Mutating a nanobody against an ABM domain-containing protein

The target is an ABM domain-containing protein from Mycoplasmatota.

Target sequence: MIFVKATTYVINPEKMKPFLDYLYVLTKKTRMLEMNLSFEYGIQEDDKVVLVERWSTEKDCQDYLRNPEFKEEIETLEKMSKKVINLYQFTTIK

Starting nanobody, numbered sequentially rather than by an antibody scheme: EVQLVESGGGLVQPGGSLRLSCTTSTSLFNVSYMGWYRQAPGKQRELVASIINSYYISYADSMKGRFTISRDNARNTVFLEMNNLTTEDTAVYYCNALARLSSNTSQFYWGQGTQVTVSS

Computed backbone of the complex, before any changes:
């Protein structure tokens, strides 16, 4: 069983490059965490970035979000965004 | 392989100031992230300040405007200016960089650290 989370970030076009530069670094840092199974993003339409995360457990994702270093970086991404949409999250059955 | 060398640590009285340097063996144009971390005895390593490329700067809340991170691309050096130091700032300070290893690959590198001691 693993935890899956997908988020859409709606971005003003002038902030897309700085957003992606920031997200690239966050991705590299997050993928170093043993309990992160994947952390992947792509552009959807000209103004959206979709981030999909997979974690060993929901608790591991919660611990990541409570870590002061990552908490600040995630909040910064959200501040660069016009809107943040939680697309879905769930724990797989098998 | 990229090497990072910290310098500028030492003994300082409370209220004093220090400037730490982290010099890289590669051009800073190859460095997309530089972070200063510290570790006090018996504590976990914590982020102090970071800079993404040359324009996104972040500080831990506990630094309260006392610390400043900056880049000098000509010297391949990132600085941490620390002011109004207290004994709680005593730690080994490390720099961490995400640097390009090849055209498509970047890797994290750590320095060996520099000791900062704040005592009266």
């Amino acid at each position: 069983m693993i935890f899956v989370k997908a988020t859409t970030y709606v971005i003003n076009p002038e902030k897309m490059k700085p957003f992606l530069d920031y997200l690239y670094v966050l991705t590299k840092k997050t993928r170093m965490l043993e309990m992160n199974l994947s952390f992947e993003y792509g552009i959807q339409e000209d103004d959206k970035v979709v981030l999909v995360e997979r974690w060993s457990t929901e608790k591991d994702c919660q611990d990541y979000l409570r870590n002061p270093e990552f908490k600040e970086e995630i909040e910064t991404l959200e501040k660069m965004s016009k809107k943040v949409i939680n697309l879905y999250q769930f724990t797989t059955i098998k | 392989e990229v090497q990072l060398v910290e310098s500028g640590g030492g003994l300082v009285q409370p209220g004093g100031s220090l400037r730490l340097s982290c010099t890289t063996s590669t051009s800073l144009f190859n460095v997309s992230y530089m972070g200063w971390y510290r570790q006090a005895p018996g504590k976990q390593r914590e982020l102090v300040a970071s800079i993404i490329n040359s324009y996104y700067i972040s500080y831990a809340d506990s630094m309260k405007g006392r610390f400043t991170i900056s880049r000098d691309n000509a010297r391949n050096t990132v600085f941490l200016e620390m002011n109004n130091l207290t004994t709680e700032d005593t730690a080994v300070y490390y720099c961490n960089a995400l640097a390009r290893l090849s055209s498509n690959t970047s890797q994290f590198y750590w320095g060996q650290g520099t000791q900062v001691t704040v005592s009266s």

Every structure and binding effect here is computed, not measured.

Round 1. Problem: The binder's Ile52, in CDR2, packs against the target's Tyr22 and Val25. Say whether threonine in place of Ile52 hurts or helps predicted binding. Solution: It helps, and the variant becomes the incumbent. Thr52 keeps Tyr22 but leaves Val25, and the pose shifts. The binder's Tyr33 moves its hydrogen bond from the target's Lys29 to Glu73, while the binder's Tyr37 switches from Glu69 to Lys29. The smaller side chain probably allows this reseating.

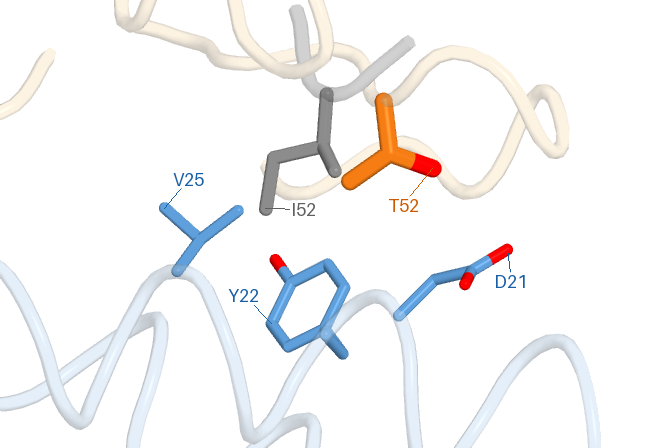
Threonine (orange) in place of the binder's Ile52 (gray), with the target's Asp21, Tyr22 and Val25 (blue). These views use one predicted model apiece and draw its polar contacts as dashes; a bond that most other predictions lack is treated as absent in the text.

Round 2. Problem: The binder's Tyr56, in CDR2, rests on the target's Pro18, Tyr22 and Met80. Assess whether aspartate in place of Tyr56 damages predicted binding. Solution: It does, severely. No reliable pose emerges, likely because a short, charged side chain suits this hydrophobic patch poorly.

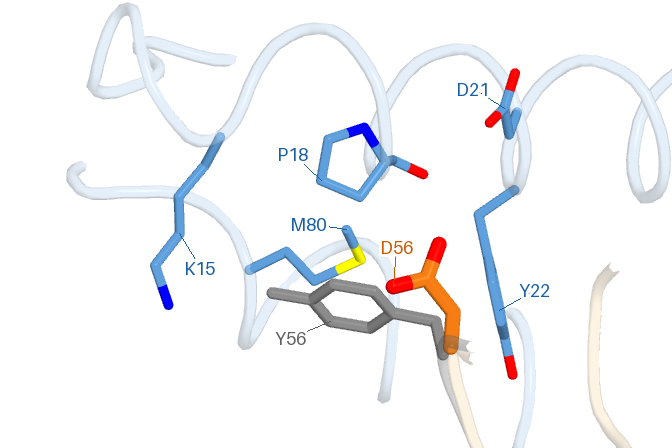
Aspartate in place of Tyr56, overlaid on the earlier pose, with the target's Pro18, Tyr22 and Met80.

Round 3. Problem: The binder's Ser58, in CDR2, hydrogen-bonds to the target's Thr76. Does predicted binding get worse or better with valine in place of Ser58? Solution: Better, and the mutation is kept. Val58 packs against the target's Tyr22, Glu72, Glu73 and Thr76, with a backbone hydrogen bond to Tyr22. The binder's Ser50 also gains a bond to Tyr22. Filling this site with nonpolar atoms seems worth more than the serine's bond.

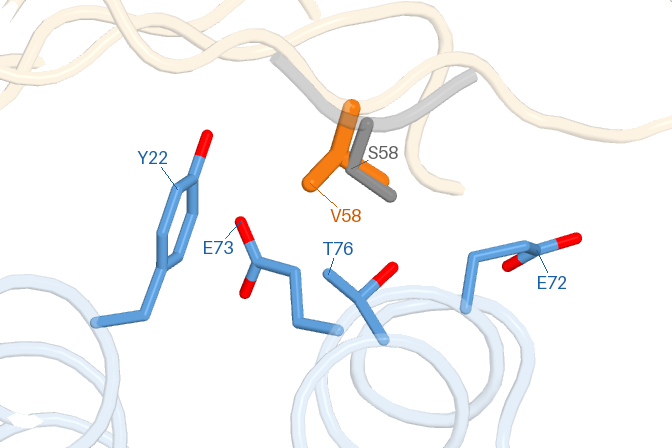
Valine in place of Ser58, with the target's Tyr22, Glu72, Glu73 and Thr76.

Round 4. Problem: The binder's Ile57, in CDR2, only grazes the target's Tyr22. Does proline in place of Ile57 strengthen or weaken the modelled complex? Solution: It strengthens it, and Pro57 joins the incumbent. Proline also only grazes Tyr22, and the binder's Tyr56 loses a contact with the target's Thr76, so contacts do not explain the gain. Proline may steady the backbone between the binder's Tyr56 and Val58.

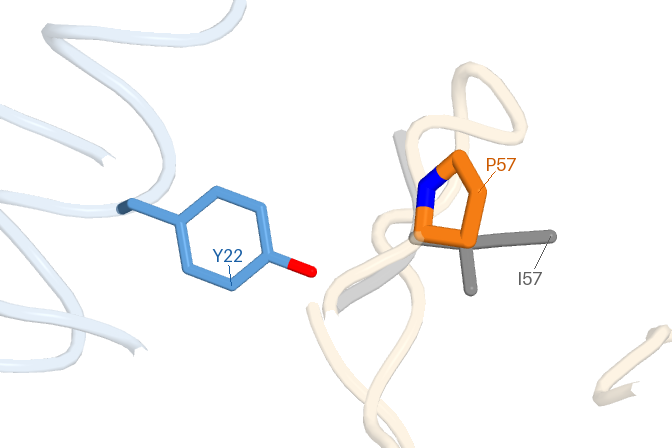
Proline in place of Ile57, with the target's Tyr22.

Round 5. Problem: The binder's Pro57 has just that faint contact with the target's Tyr22. Claim: a variant with aspartate in place of Pro57 and the incumbent have about equal predicted affinity. True or false? Solution: False; the variant is predicted to bind worse. The contact is unchanged, so the cost may lie in lost rigidity or added charge.

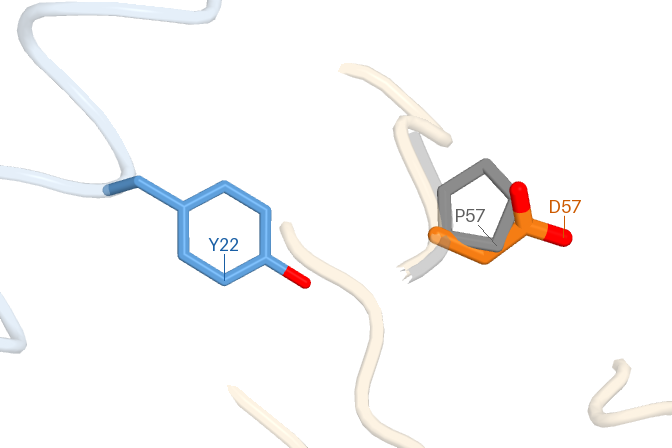
Aspartate in place of Pro57, with the target's Tyr22.

Round 6. Problem: The binder's Tyr56 covers the target's Pro18, Tyr22 and Met80, and its backbone hydrogen-bonds to Tyr22. Relative to the incumbent, is a variant with valine in place of Tyr56 a tighter or looser binder in the model? Solution: Looser. Valine retains all these partners, and the binder's Ser54 now touches Pro18, but a small side chain presumably covers the patch less fully than a ring.

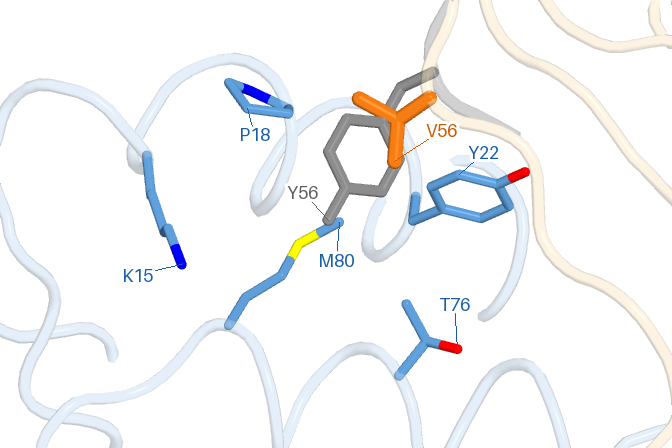
Valine in place of Tyr56, with the target's Pro18, Tyr22 and Met80.

Round 7. Problem: The binder's Ser106, in CDR3, brushes the target's Tyr24 and Lys28. Say whether alanine in place of Ser106 hurts or helps predicted binding. Solution: Neither, so the incumbent stands. Alanine brushes the same residues, suggesting that the hydroxyl contributes little.

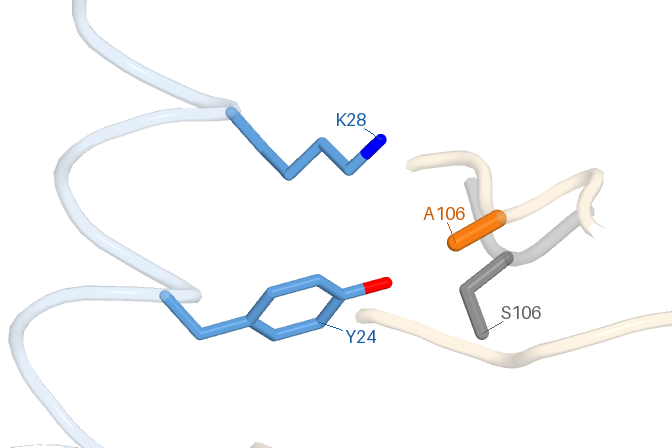
Alanine in place of Ser106, with the target's Tyr24 and Lys28.

Round 8. Problem: The ring of the binder's Tyr56 lies against the target's Pro18, Tyr22 and Met80. Assess whether phenylalanine in place of Tyr56 damages predicted binding. Solution: It doesn't; predicted binding is stable, and Tyr56 stays. Phenylalanine preserves the packing and the backbone bond. Given the aspartate and valine results, the ring appears to matter and its hydroxyl does not.

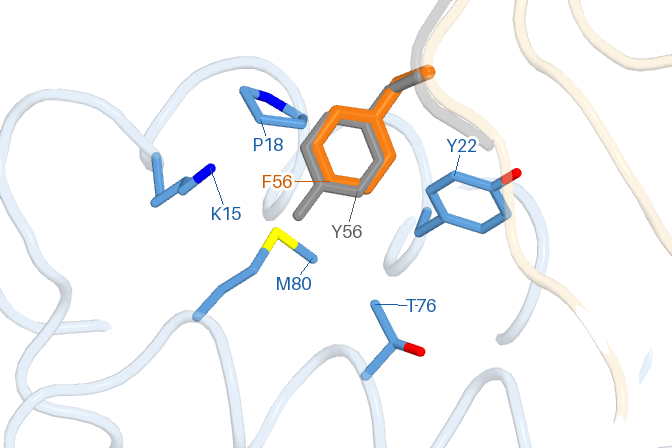
Phenylalanine in place of Tyr56, with the target's Pro18, Tyr22 and Met80.

Round 9. Problem: The binder's Val58 nestles among the target's Tyr22, Glu72, Glu73 and Thr76. Does predicted binding get worse or better with histidine in place of Val58? Solution: Much worse. Histidine hydrogen-bonds to Thr76 but loses Glu73, and the binder's Leu47 leaves the target's Glu69. A flat, polar ring probably fits badly where a branched aliphatic group sat.

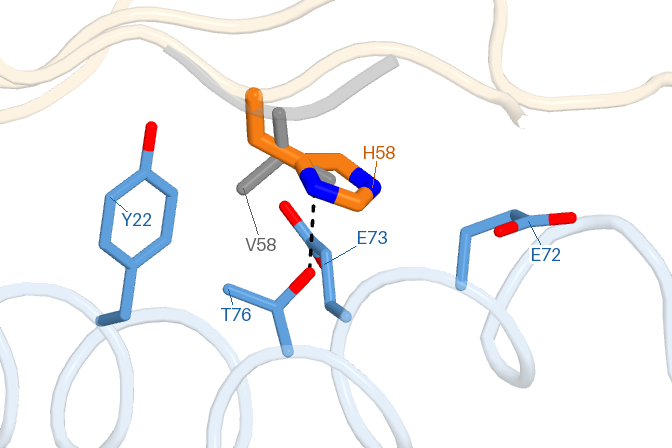
Histidine in place of Val58, with the target's Tyr22, Glu72, Glu73 and Thr76.

Round 10. Problem: The binder's Phe108, in CDR3, lies against the target's Val25, Lys28, Lys29 and Met32. Does tyrosine in place of Phe108 strengthen or weaken the modelled complex? Solution: It weakens it. Tyrosine keeps both lysines and hydrogen-bonds to the backbone of Val25, but no longer packs on Val25 or Met32. Accommodating the hydroxyl seems to draw the ring off its hydrophobic partners.

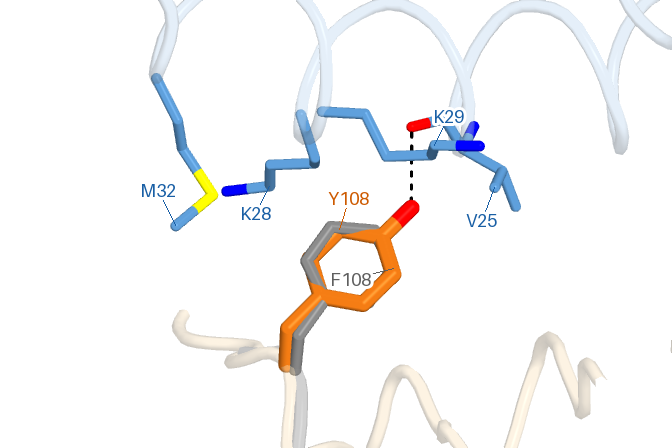
Tyrosine in place of Phe108, with the target's Val25, Lys28, Lys29 and Met32.

Round 11. Problem: The binder's Leu98, in CDR3, contacts the target's Tyr24, Val25 and Lys28. Claim: a variant with tyrosine in place of Leu98 and the incumbent have about equal predicted affinity. True or false? Solution: False; the variant is predicted to bind far worse. It adopts a different pose, with Tyr98 against the target's Thr76 and Met80 and hydrogen-bonded to the backbone of Lys79. The ring may be too bulky for leucine's site.

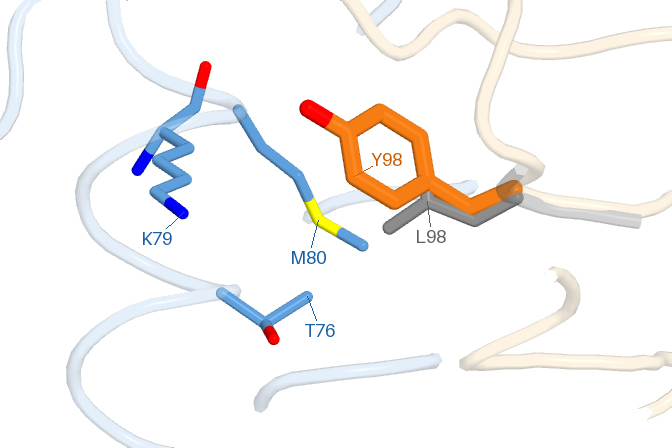
Tyrosine in place of Leu98, the old binder overlaid on the variant's pose, with the target's Thr76, Lys79 and Met80.

Round 12. Problem: The binder's Phe108 spans the target's Val25, Lys28, Lys29 and Met32. Relative to the incumbent, is a variant with lysine in place of Phe108 a tighter or looser binder in the model? Solution: Far looser, with no dependable pose. The mutation removes the ring and puts a positive charge where two target lysines would likely repel it.

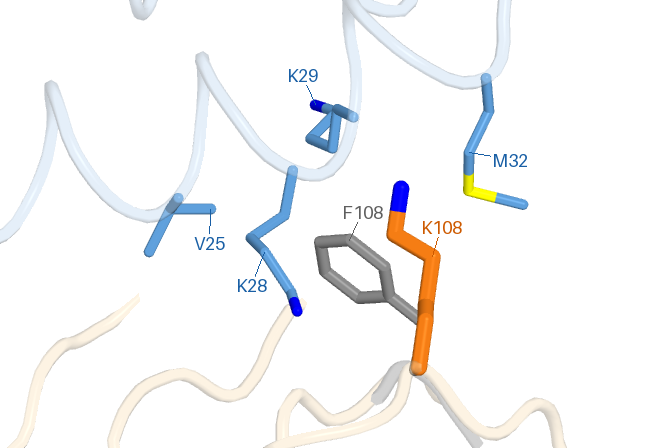
Lysine in place of Phe108, overlaid on the earlier pose, with the target's Val25, Lys28, Lys29 and Met32.

Round 13. Problem: The binder's Val58 touches the target's Tyr22, Glu72, Glu73 and Thr76. Say whether serine in place of Val58, now with Pro57 next door, hurts or helps predicted binding. Solution: It hurts. Serine regains its bond to Thr76 but gives up packing on both glutamates. As in round 3, nonpolar filling appears to outweigh that bond.

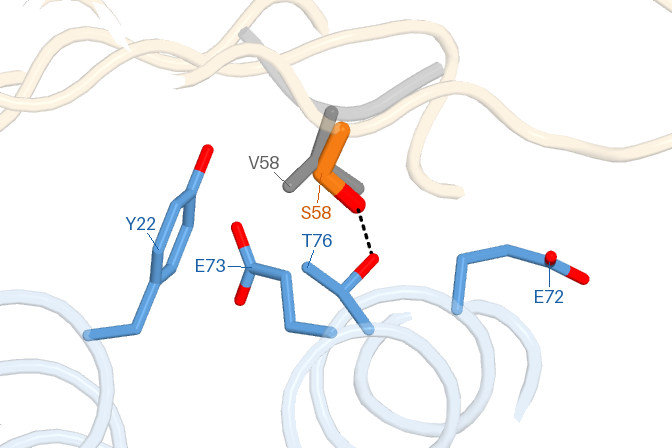
Serine in place of Val58, with the target's Tyr22, Glu72, Glu73 and Thr76.

Round 14. Problem: The binder's Thr52 now sits against the target's Asp21 and Tyr22. Assess whether isoleucine in place of Thr52 damages predicted binding. Solution: It does; predicted binding suffers. Isoleucine adds the target's Val25, and the binder's Asn53 and Tyr55 hydrogen-bond to Asp21. However, the binder's Ser50 loses its bonds to Tyr22, and the binder's Tyr33 stops packing there. The larger residue probably disturbs the fit around Tyr22.

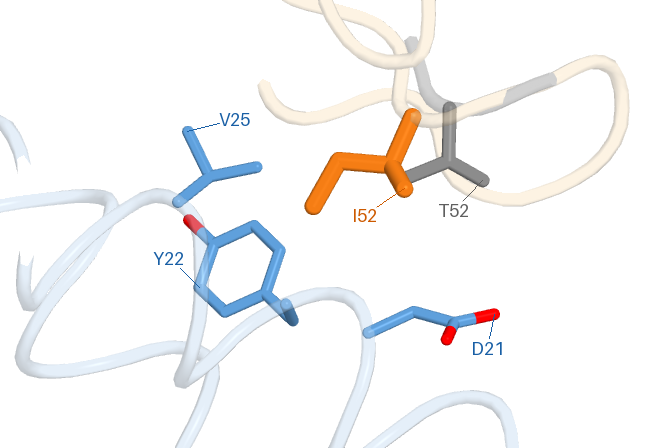
Isoleucine in place of Thr52, with the target's Asp21, Tyr22 and Val25.

Round 15. Problem: The binder's Ser50, in CDR2, hydrogen-bonds to the target's Tyr22 and Glu73. Does predicted binding get worse or better with valine in place of Ser50? Solution: Much worse. Valine packs on Tyr22 and keeps a backbone bond to it, but both side-chain bonds vanish, and the binder's Leu98 slips off the target's Lys28. Unlike position 58, this site seems to need its hydroxyl.

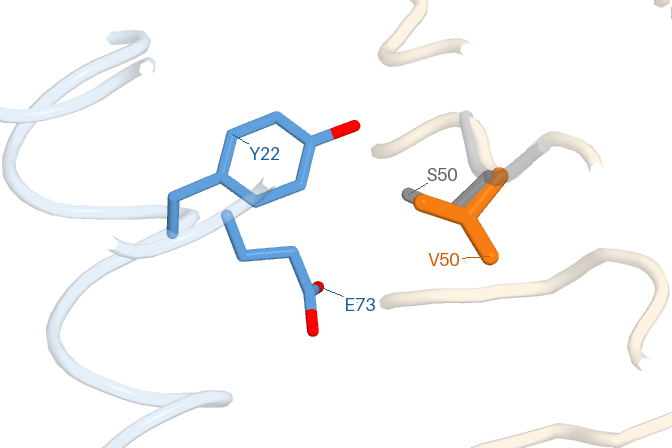
Valine in place of Ser50, with the target's Tyr22 and Glu73.

Round 16. Problem: The binder's Val58 fills the space beside the target's Tyr22, Glu72, Glu73 and Thr76. Does isoleucine in place of Val58 strengthen or weaken the modelled complex? Solution: It does neither, and Val58 stays. Isoleucine keeps the same partners, so either branched side chain apparently serves. The binder's Leu47 leaves the target's Glu69 here too, so that loss alone is unlikely to explain round 9.

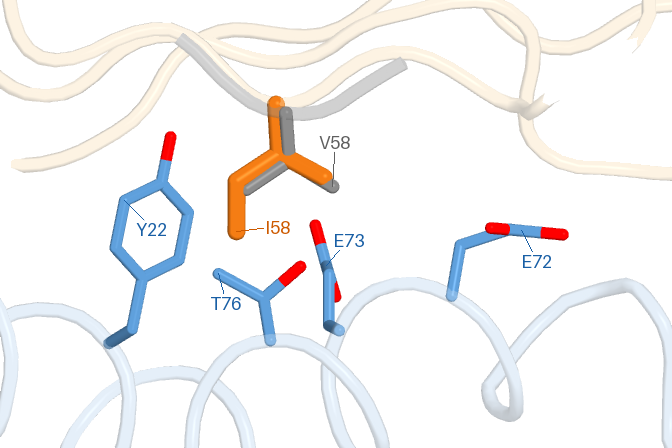
Isoleucine in place of Val58, with the target's Tyr22, Glu72, Glu73 and Thr76.

Round 17. Problem: The binder's Leu98 rests on the target's Tyr24, Val25 and Lys28. Claim: a variant with threonine in place of Leu98 and the incumbent have about equal predicted affinity. True or false? Solution: False; predicted binding is far worse, and no convincing pose is found. Threonine is probably too short and polar. Together with the tyrosine result, this suggests a site sensitive to both size and hydrophobicity.

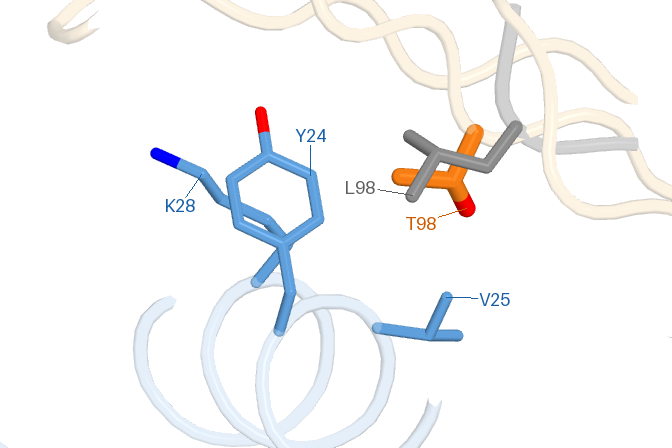
Threonine in place of Leu98, with the target's Tyr24, Val25 and Lys28.

The best design carries Thr52, Pro57 and Val58. It has a confidently modelled interface and is predicted to bind far better than the starting nanobody.

Final sequence: EVQLVESGGGLVQPGGSLRLSCTTSTSLFNVSYMGWYRQAPGKQRELVASITNSYYPVYADSMKGRFTISRDNARNTVFLEMNNLTTEDTAVYYCNALARLSSNTSQFYWGQGTQVTVSS

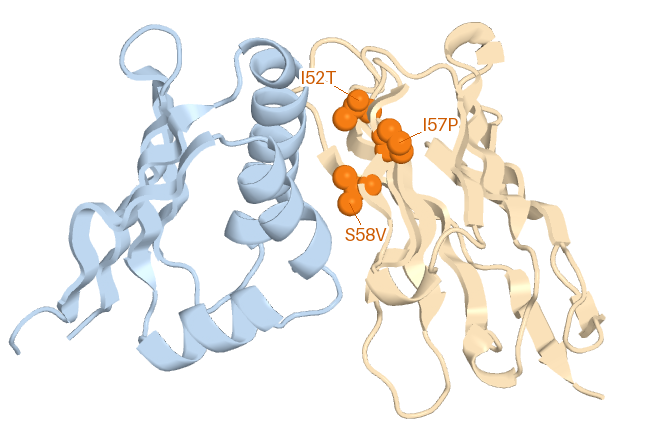
The final complex, with the target pale blue, the binder pale orange and the mutated side chains as orange spheres.

The predictions favor a binder that closes around the target's Tyr22. In CDR2, that means serine at 50 to hydrogen-bond with the target's Tyr22 and Glu73, threonine rather than isoleucine at 52, an aromatic ring at 56 over the target's Pro18 and Met80, proline at 57, and valine or isoleucine at 58. In CDR3, they favor leucine at 98 and phenylalanine at 108 against the helix bearing the target's Val25 and Lys28, while 106 accepts serine or alanine. The binder's Tyr33 and framework residues 37 and 44 to 47 add contacts, but no round mutates them.

The predictions disfavor charge at binder positions 56, 57 and 108, a small side chain at 56, valine at 50, serine or histidine at 58, and tyrosine or threonine at 98. They also warn against trading snug nonpolar packing for a hydrogen bond, which lowers predicted affinity at both 58 and 108.